# Antibody substitutions against ClpS

The target is the ATP-dependent Clp protease adapter protein ClpS, from the Rhizobium/Agrobacterium group.

Target sequence (residues unprefixed): MSEDTTLKPKTKTKTKLERPKLYKVLLVNDDYTPREFVTMVLKAVFRMSEETGYRVMLTAHRMGLAVVVVCTKDIAETKAKEAVDLAKEAGFPLMFITEPEE

Starting antibody Fv (heavy H: and light L:, each numbered sequentially): VH: QVQLQQSGPRLVRPSQTLSLTCAISGDSVSTGLIIDSWIRQSPSRGLEWLGRTIRLGGSLDDYAVSVKSRITVNPDTSRNQFTLQLNSVTPEDTALYYCARAARTSGQPLSAFQYWGQGTLVTVSS VL: QSALTQPASVSGSPGQSITISCTGTSSDIGNLDLVSWYQQHPDKAPKVLLYEVSKRASGVSSRFSGSKSGNTASLTISGLQAEDQADYHCSSVAKKQGYVFGGGTKLTVL

Predicted structure:
């Protein structure tokens, strides 16, 4: 009962699943925040590995912005605010912003 | 209730290393952002932030430009302590030294230094 | 030399209001909302009063309020009391310098 192979769409009564609109969380480069702190925030808030966090940080450094994650609006805004608040509490102007993915 | 207790020598000779310890009690939190700092105060320069260790999963040291070449702040999480080492001191390093903690998990704002040690007056003199 | 400028002293009578200024630059006060204020009684460690310009720390009387305009932050103490006699320090975060403090203001209650 808990696993059922009949999940495929049915002919007569079909429930249409609508995906939530997705949002990017973007890391914005700045000249104040240490690279190590940026990586620490990416690990703590966005669950990145050390290696992935470093690469995202370098992308932001080189390109001005980097995509951190794509998720639902509520999650994106919550995570961006958490990251910004951690930076503010440590005295850094590090910024994460959100925008629609498309 | 969080308390910070400082220890270390009060007299240090020029060219030696000033070492101070800050022991923290009443802290039971294992997660979140923790910032442990050293701040000194003198009549001529007022309050002066020297450096800190930042913990958020990993750790990071951050030092004031004026002392960056001479300072180390070391956490000792097993003892719930952190230390200051200031190398090559001169009489201009004579000051009242404070340790301070900011921790998100205490329910207090972290953009300010909420918890302070009692202060240690350190004299650098021959 | 302090990075932020405060008056050396101010005075007031019980019941009056006084304001202490803290002036810096766009890179420490103007563009950031990270100003804090500390009260320090003789022979005591500083105690945080306000953070993020105007937010009161836990247990701090509503007689203490803060504001910012341009590159100047202000601490206002209303209804002065004798125990308000102390040194007051402002602080902020400065571009590439970390935390910076004002020189301090001695408040005398007459």
């Amino acid at each position: 009962m808990s696993e059922d192979t009949t999940l495929k769409p049915k002919t007569k009564t079909k429930t249409k699943l609508e995906r939530p609109k997705l949002y990017k969380v973007l890391l914005v480069n700045d000249d104040y925040t240490p690279r190590e702190f940026v990586t620490m925030v990416l690990k703590a808030v966005f669950r990145m590995s050390e290696e992935t966090g470093y690469r995202v940080m370098l992308t932001a450094h080189r390109m001005g912005l980097a995509v951190v994650v794509v998720c639902t609006k509520d999650i994106a805004e919550t995570k961006a605010k958490e990251a910004v608040d951690l930076a503010k509490e440590a005295g850094f102007p590090l910024m994460f912003i959100t925008e629609p993915e498309e | 209730q969080v308390q910070l207790q400082q220890s270390g020598p009060r007299l240090v000779r020029p060219s030696q290393t000033l070492s101070l310890t800050c022991a923290i009690s009443g802290d039971s939190v294992s997660t979140g952002l923790i910032i442990d700092s050293w701040i000194r105060q003198s009549p001529s320069r007022g309050l002066e932030w020297l450096g800190r260790t930042i913990r958020l999963g990993g750790s990071l040291d951050d030092y004031a430009v004026s002392v960056k070449s001479r300072i180390t702040v070391n956490p000792d999480t097993s003892r719930n302590q952190f230390t200051l080492q200031l190398n090559s001191v001169t009489p201009e390093d004579t000051a009242l030294y404070y340790c301070a903690r900011a921790a998100r998990t205490s329910g207090q704002p972290l953009s300010a230094f909420q918890y302070w040690g009692q202060g240690t007056l350190v004299t650098v003199s021959s | 030399q302090s990075a932020l400028t405060q008056p050396a002293s101010v005075s007031g009578s019980p019941g009056q209001s006084i304001t202490i200024s803290c002036t810096g630059t766009s890179s420490d006060i103007g563009n950031l909302d990270l100003v804090s204020w500390y009260q320090q009684h003789p022979d005591k460690a500083p105690k945080v009063l306000l953070y993020e310009v105007s937010k009161r720390a836990s247990g701090v009387s509503s007689r203490f309020s803060g504001s910012k305009s341009g590159n100047t932050a202000s601490l206002t103490i209303s209804g002065l009391q004798a125990e308000d006699q102390a040194d007051y320090h402002c602080s902020s975060v400065a571009k590439k310098q970390g935390y910076v403090f004002g020189g301090g203001t001695k408040l005398t209650v007459l």

Every structure and outcome here is a computed view of the interface, not a laboratory measurement.

## Trial 1: H:I54→N

H:I54, in CDR-H2, rests against F37 and F92. Is the asparagine variant predicted to bind worse than the starting design?

Yes, worse. Asparagine makes no lasting contact, and the antibody docks differently. A polar amide probably suits these aromatic rings less than isoleucine does.

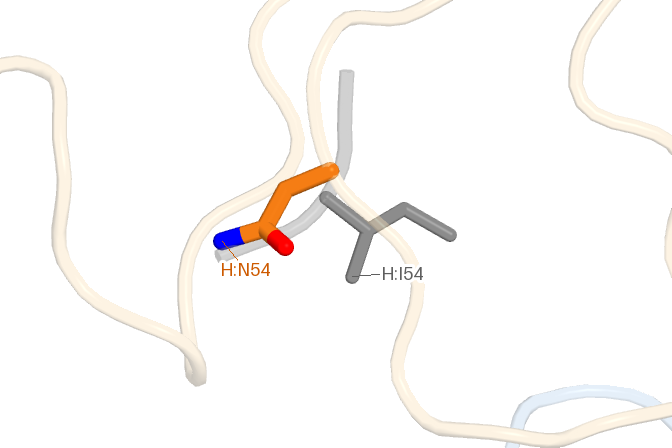
H:I54→N, with the old side chain gray and the new orange; target residues, blue in close-ups, are too distant to appear here. Each close-up shows one of several predicted models, with close polar atoms joined by dashes; a bond that most other predictions lack is treated as absent in the text.

## Trial 2: H:S111→T

H:S111, in CDR-H3, only grazes K88 and E89. Does threonine at least match the starting design's predicted binding?

Yes, it far surpasses it and is carried forward. Threonine settles against E89, and its extra methyl group may also steady the loop.

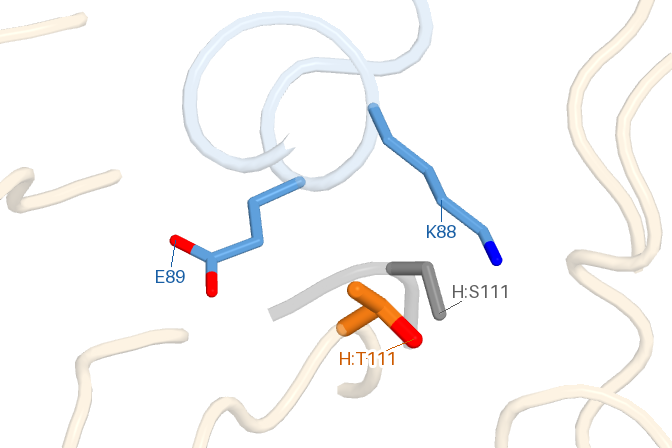
H:S111→T beside K88 and E89.

## Trial 3: H:R52→M + H:S59→Y

In CDR-H2, H:R52 hydrogen-bonds to the backbone of A90, while H:S59 brushes M40. Would dropping this pair mean missing a better binder?

No, predicted binding falls far below the best design so far. No reliable pose emerges. Methionine cannot donate arginine's hydrogen bond, a plausible cause, though the tyrosine may contribute.

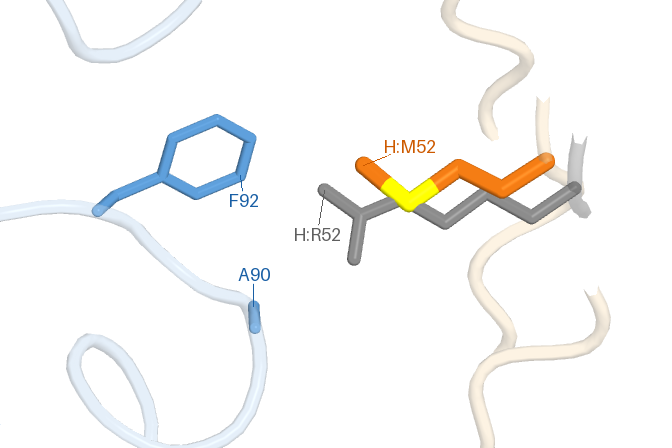
H:R52→M beside A90 and F92.

## Trial 4: H:L33→W

H:L33, in CDR-H1, lies against the helical residues L86, E89 and A90. What is the verdict on tryptophan?

It is predicted to be highly detrimental. The antibody cannot be placed with confidence, perhaps because this spot requires something close to leucine's shape.

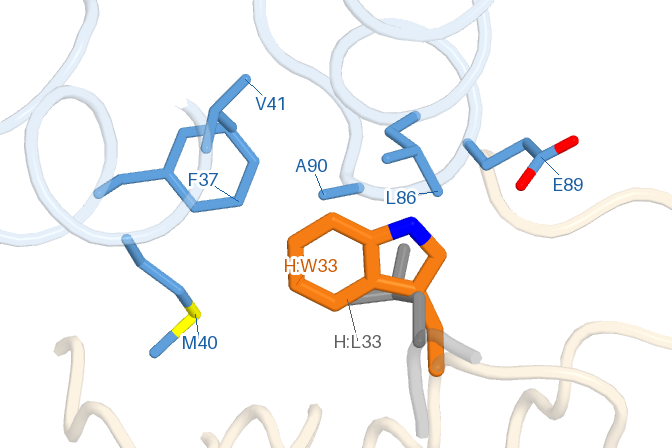
H:L33→W among F37, M40, V41, L86, E89 and A90.

## Trial 5: H:R52→A

Suppose alanine replaces H:R52, the hydrogen-bond donor to the A90 backbone. Would that be an upgrade?

No, the prediction is a large downgrade. Alanine holds no contact and the pose shifts, parting H:I35 from A90 and L:K95 from Y32 and breaking the salt bridge between L:E52 and K88. Arginine probably anchors the antibody's orientation.

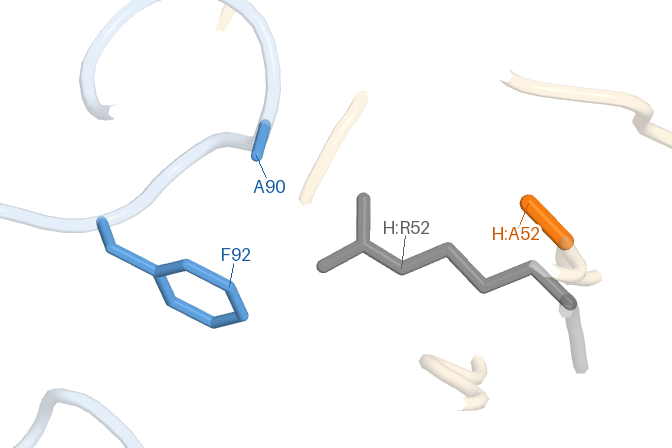
H:R52→A beside A90 and F92.

## Trial 6: H:R55→I

H:R55, in CDR-H2, only skims M40. Does isoleucine make the antibody a weaker binder?

No, it makes a stronger one in the prediction, and it is kept. Isoleucine also only skims M40. Elsewhere, H:R104 gains L86 and H:L110 gains E89, while H:T111 leaves E89 and L:E52 loses its salt bridge to K88. The benefit seems indirect, as local contacts do not explain it.

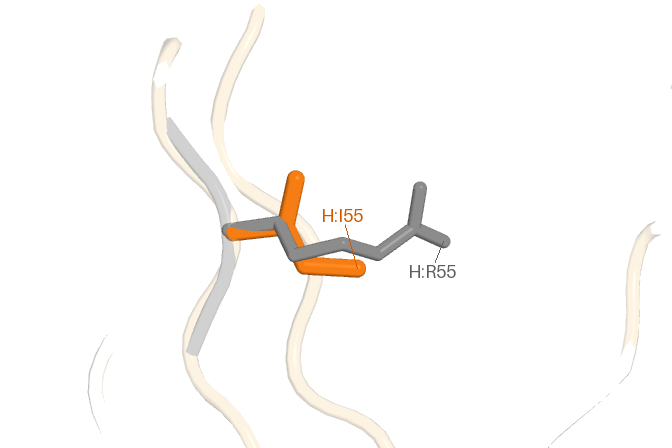
H:R55→I, with no target residue near enough to draw.

## Trial 7: H:T111→S

H:T111 now has no persistent target contact. Is a return to serine worse than the best design so far?

Yes, predicted binding is much worse. Serine grazes K88 and G91. H:P109 gains D85 and K88, and H:I35 gains E89, but H:R104 loses L86, H:L110 stops resting on E89 and L:L34 loses K88. This rearrangement suggests that threonine helps by shaping CDR-H3.

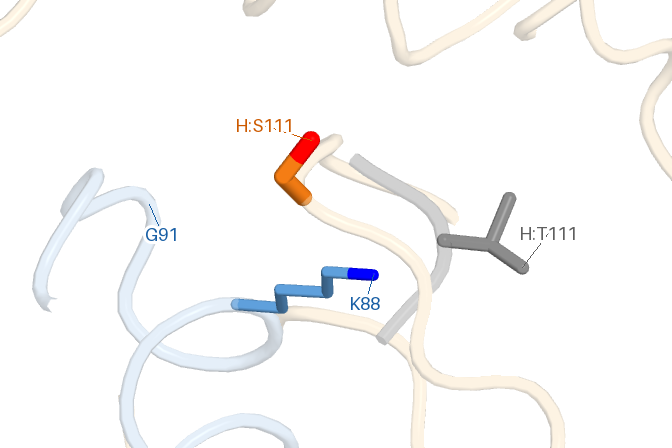
H:T111→S beside K88 and G91.

## Trial 8: H:S59→P + H:L110→A

H:S59 brushes M40, while H:L110, in CDR-H3, leans on E89 and makes a backbone hydrogen bond to it. Does this variant clear the bar set by the best design so far?

Yes, its predicted binding is better, and both substitutions are kept. Proline still brushes M40, and alanine retains the hydrogen bond. H:P109 and H:T111 close onto E89, while H:L60 leaves P34. Alanine may make room for its neighbours, or proline may stiffen CDR-H2; their effects cannot be separated.

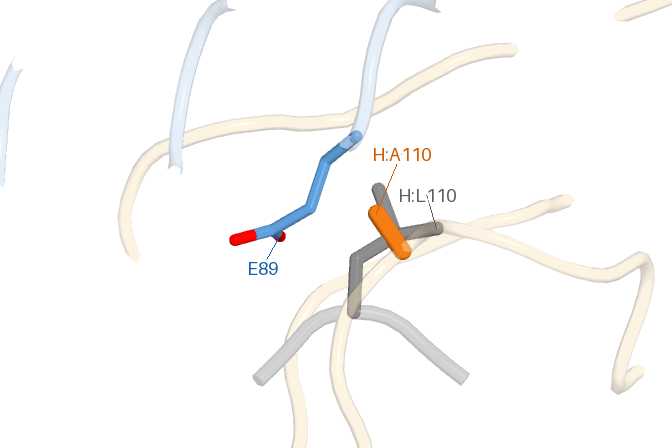
H:L110→A beside E89.

## Trial 9: H:L56→W

H:L56, in CDR-H2, nestles among M40, V41, A44 and L86. Would skipping tryptophan mean overlooking a better binder?

No, modelled binding declines sharply. Tryptophan keeps the other partners but loses V41, and H:R104 leaves L86. This hydrophobic patch between helices probably fits leucine better than a broad, rigid ring.

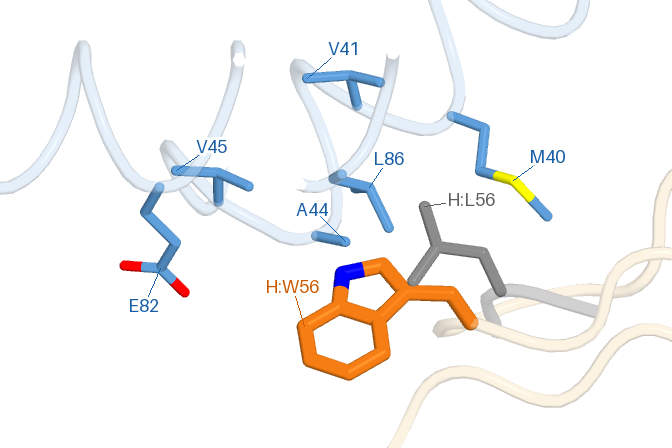
H:L56→W among M40, V41, A44, V45, E82 and L86.

## Trial 10: H:A110→V

H:A110 makes a backbone hydrogen bond to E89. What is the verdict on valine?

It is very harmful to predicted binding. Valine touches E89 but loses the hydrogen bond, and H:P109 leaves E89. Light-chain contacts rearrange around Y32, and L:L34 trades K88 for F92. Unlike alanine and leucine, valine branches next to the backbone, which may distort the loop.

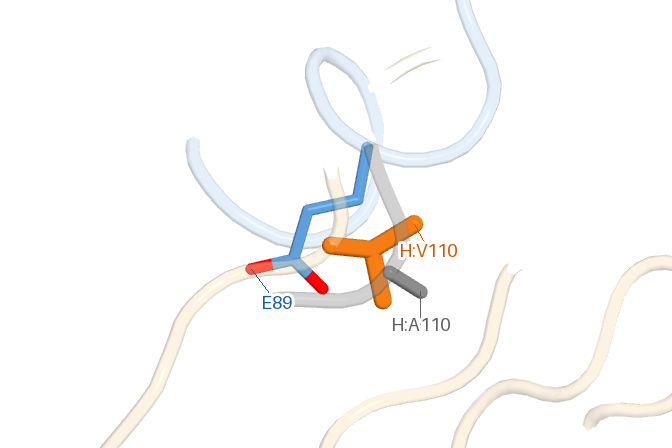
H:A110→V beside E89.

## Trial 11: H:L33→V

Suppose valine replaces H:L33, which now rests on L86 and E89. Is that an upgrade?

No, it is a steep predicted downgrade, with no dependable pose. Valine is hydrophobic but shorter, so both reach and shape seem to matter here.

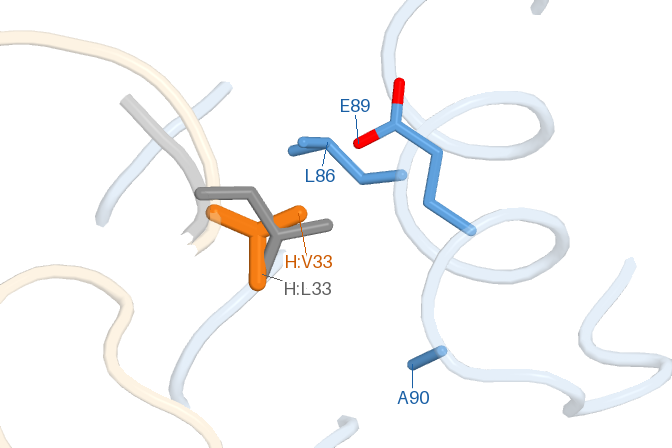
H:L33→V beside L86, E89 and A90.

## Trial 12: H:L56→W + H:T111→H

H:L56 contacts M40, V41, A44 and L86, and H:T111 lies against E89. Does this pair weaken binding?

Yes, it is predicted to weaken it greatly. The pose shifts, tryptophan exchanges V41 and A44 for F37, and histidine only skims K88, E89 and G91. Tryptophan was already damaging alone, so histidine's share is unclear.

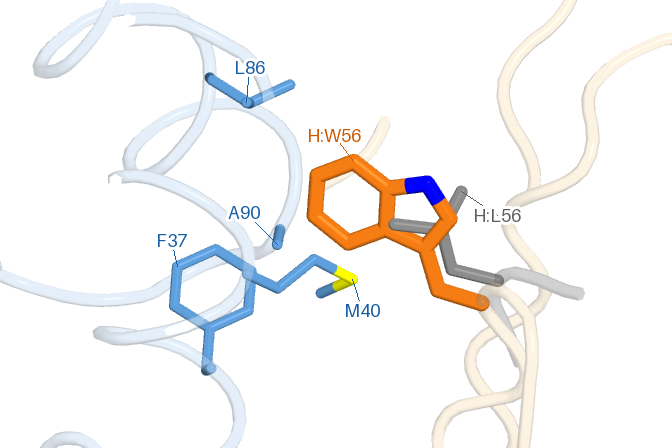
H:L56→W among F37, M40, L86 and A90.

## Trial 13: L:L34→T

L:L34, in CDR-L1, sits against K88. Is the threonine variant worse than the best design so far?

Yes, computed binding is far worse. Threonine merely grazes G91, and H:T111 leaves E89. Contacts around Y32 reshuffle, and a new salt bridge from L:K95 to D31 does not compensate. Leucine probably covers the hydrocarbon stem of K88 better.

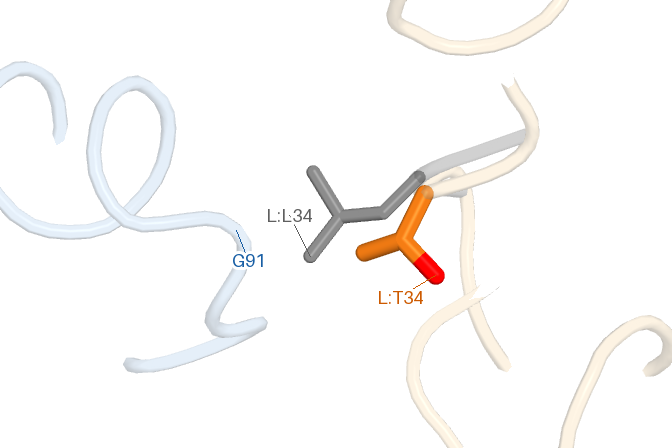
L:L34→T beside G91.

## Trial 14: H:L60→A + L:L32→W

H:L60, in CDR-H2, covers E36, F37 and M40, while L:L32, in CDR-L1, meets F92 and P93. Does the variant at least equal the best design so far?

No, predicted binding falls far short. Alanine loses F37, and tryptophan trades F92 for Y32. Either lost phenylalanine contact could be responsible.

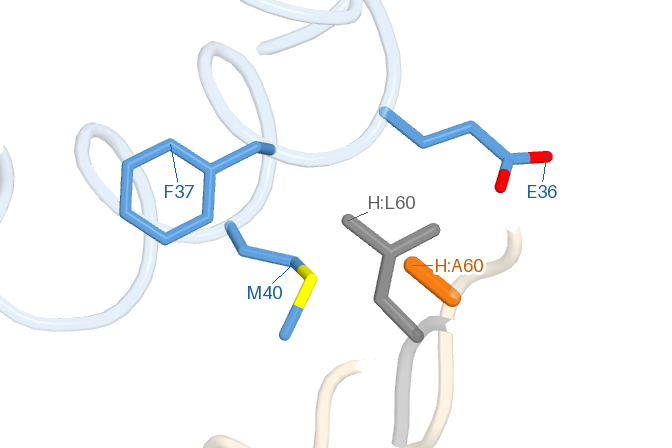
H:L60→A beside E36, F37 and M40.

## Trial 15: H:L33→P + L:L32→F

H:L33 touches L86 and E89, and L:L32 touches F92 and P93. Would leaving this pair out forfeit a better binder?

No, expected binding drops steeply. Proline keeps leucine's partners, while phenylalanine trades F92 for Y32. H:R104 loses L86, L:L34 loses K88 and L:K96 loses Y32. Proline's rigidity or phenylalanine's bulk may disturb the wider fit.

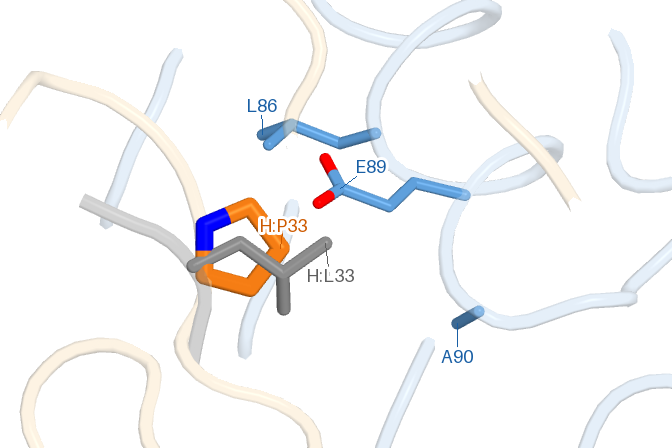
H:L33→P beside L86, E89 and A90.

## Trial 16: H:L33→D + H:L60→H

H:L33 lies on L86 and E89, and H:L60 on E36, F37 and M40. What is the verdict on this pair?

It is strongly detrimental in the prediction, and the pose is uncertain. Aspartate may repel E89, and histidine may suit F37 and M40 poorly, but neither is tested alone.

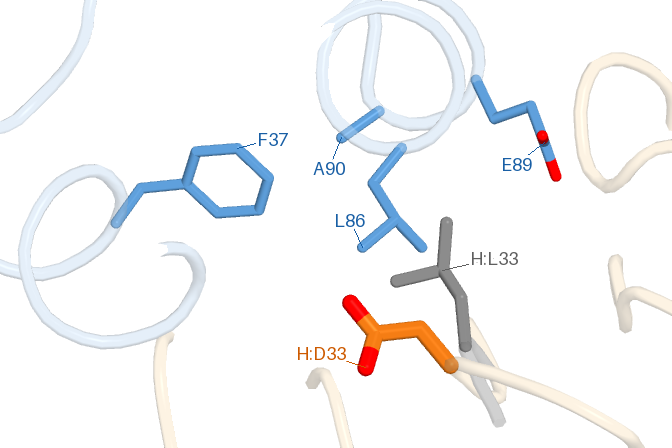
H:L33→D among F37, L86, E89 and A90.

## What does ClpS want from a binder?

The best design overall comes from trial 8 and carries H:R55→I + H:S59→P + H:L110→A + H:S111→T. It has a confidently modelled interface and is predicted to bind far better than the start.

Final sequence: VH: QVQLQQSGPRLVRPSQTLSLTCAISGDSVSTGLIIDSWIRQSPSRGLEWLGRTIILGGPLDDYAVSVKSRITVNPDTSRNQFTLQLNSVTPEDTALYYCARAARTSGQPATAFQYWGQGTLVTVSS VL: QSALTQPASVSGSPGQSITISCTGTSSDIGNLDLVSWYQQHPDKAPKVLLYEVSKRASGVSSRFSGSKSGNTASLTISGLQAEDQADYHCSSVAKKQGYVFGGGTKLTVL

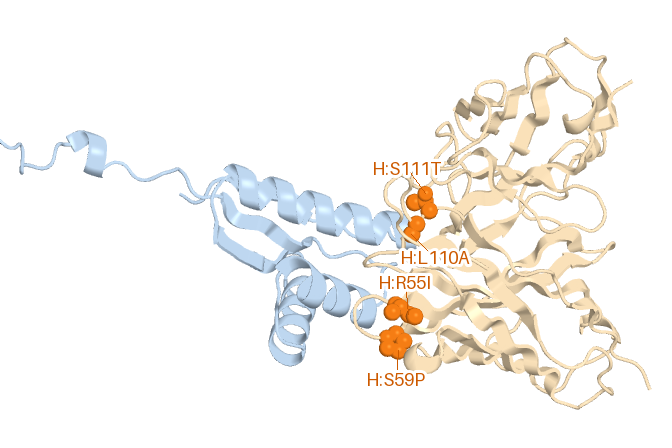
The final complex, with ClpS pale blue, the antibody pale orange and side chains that differ from the start as orange spheres.

The predictions favor medium-sized aliphatic side chains across this surface: H:L33 on L86 and E89, H:I54 on F37 and F92, H:L56 among M40, V41, A44 and L86, and L:L34 on K88. Leucine also appears suited to H:60 and L:32, though these change only in paired trials.

Among polar contacts, they favor H:R52 bonding to the A90 backbone and a CDR-H3 that gathers around E89, with a backbone hydrogen bond at H:A110 and threonine at H:111. The H:R104 salt bridge to E89 is present but untested. At the edge, isoleucine is preferred to arginine at H:55.

They disfavor removing H:R52, making the hydrophobic contacts polar, placing tryptophan at H:33 or H:56, and using valine at H:33 or H:110. Fit appears to matter more than added bulk.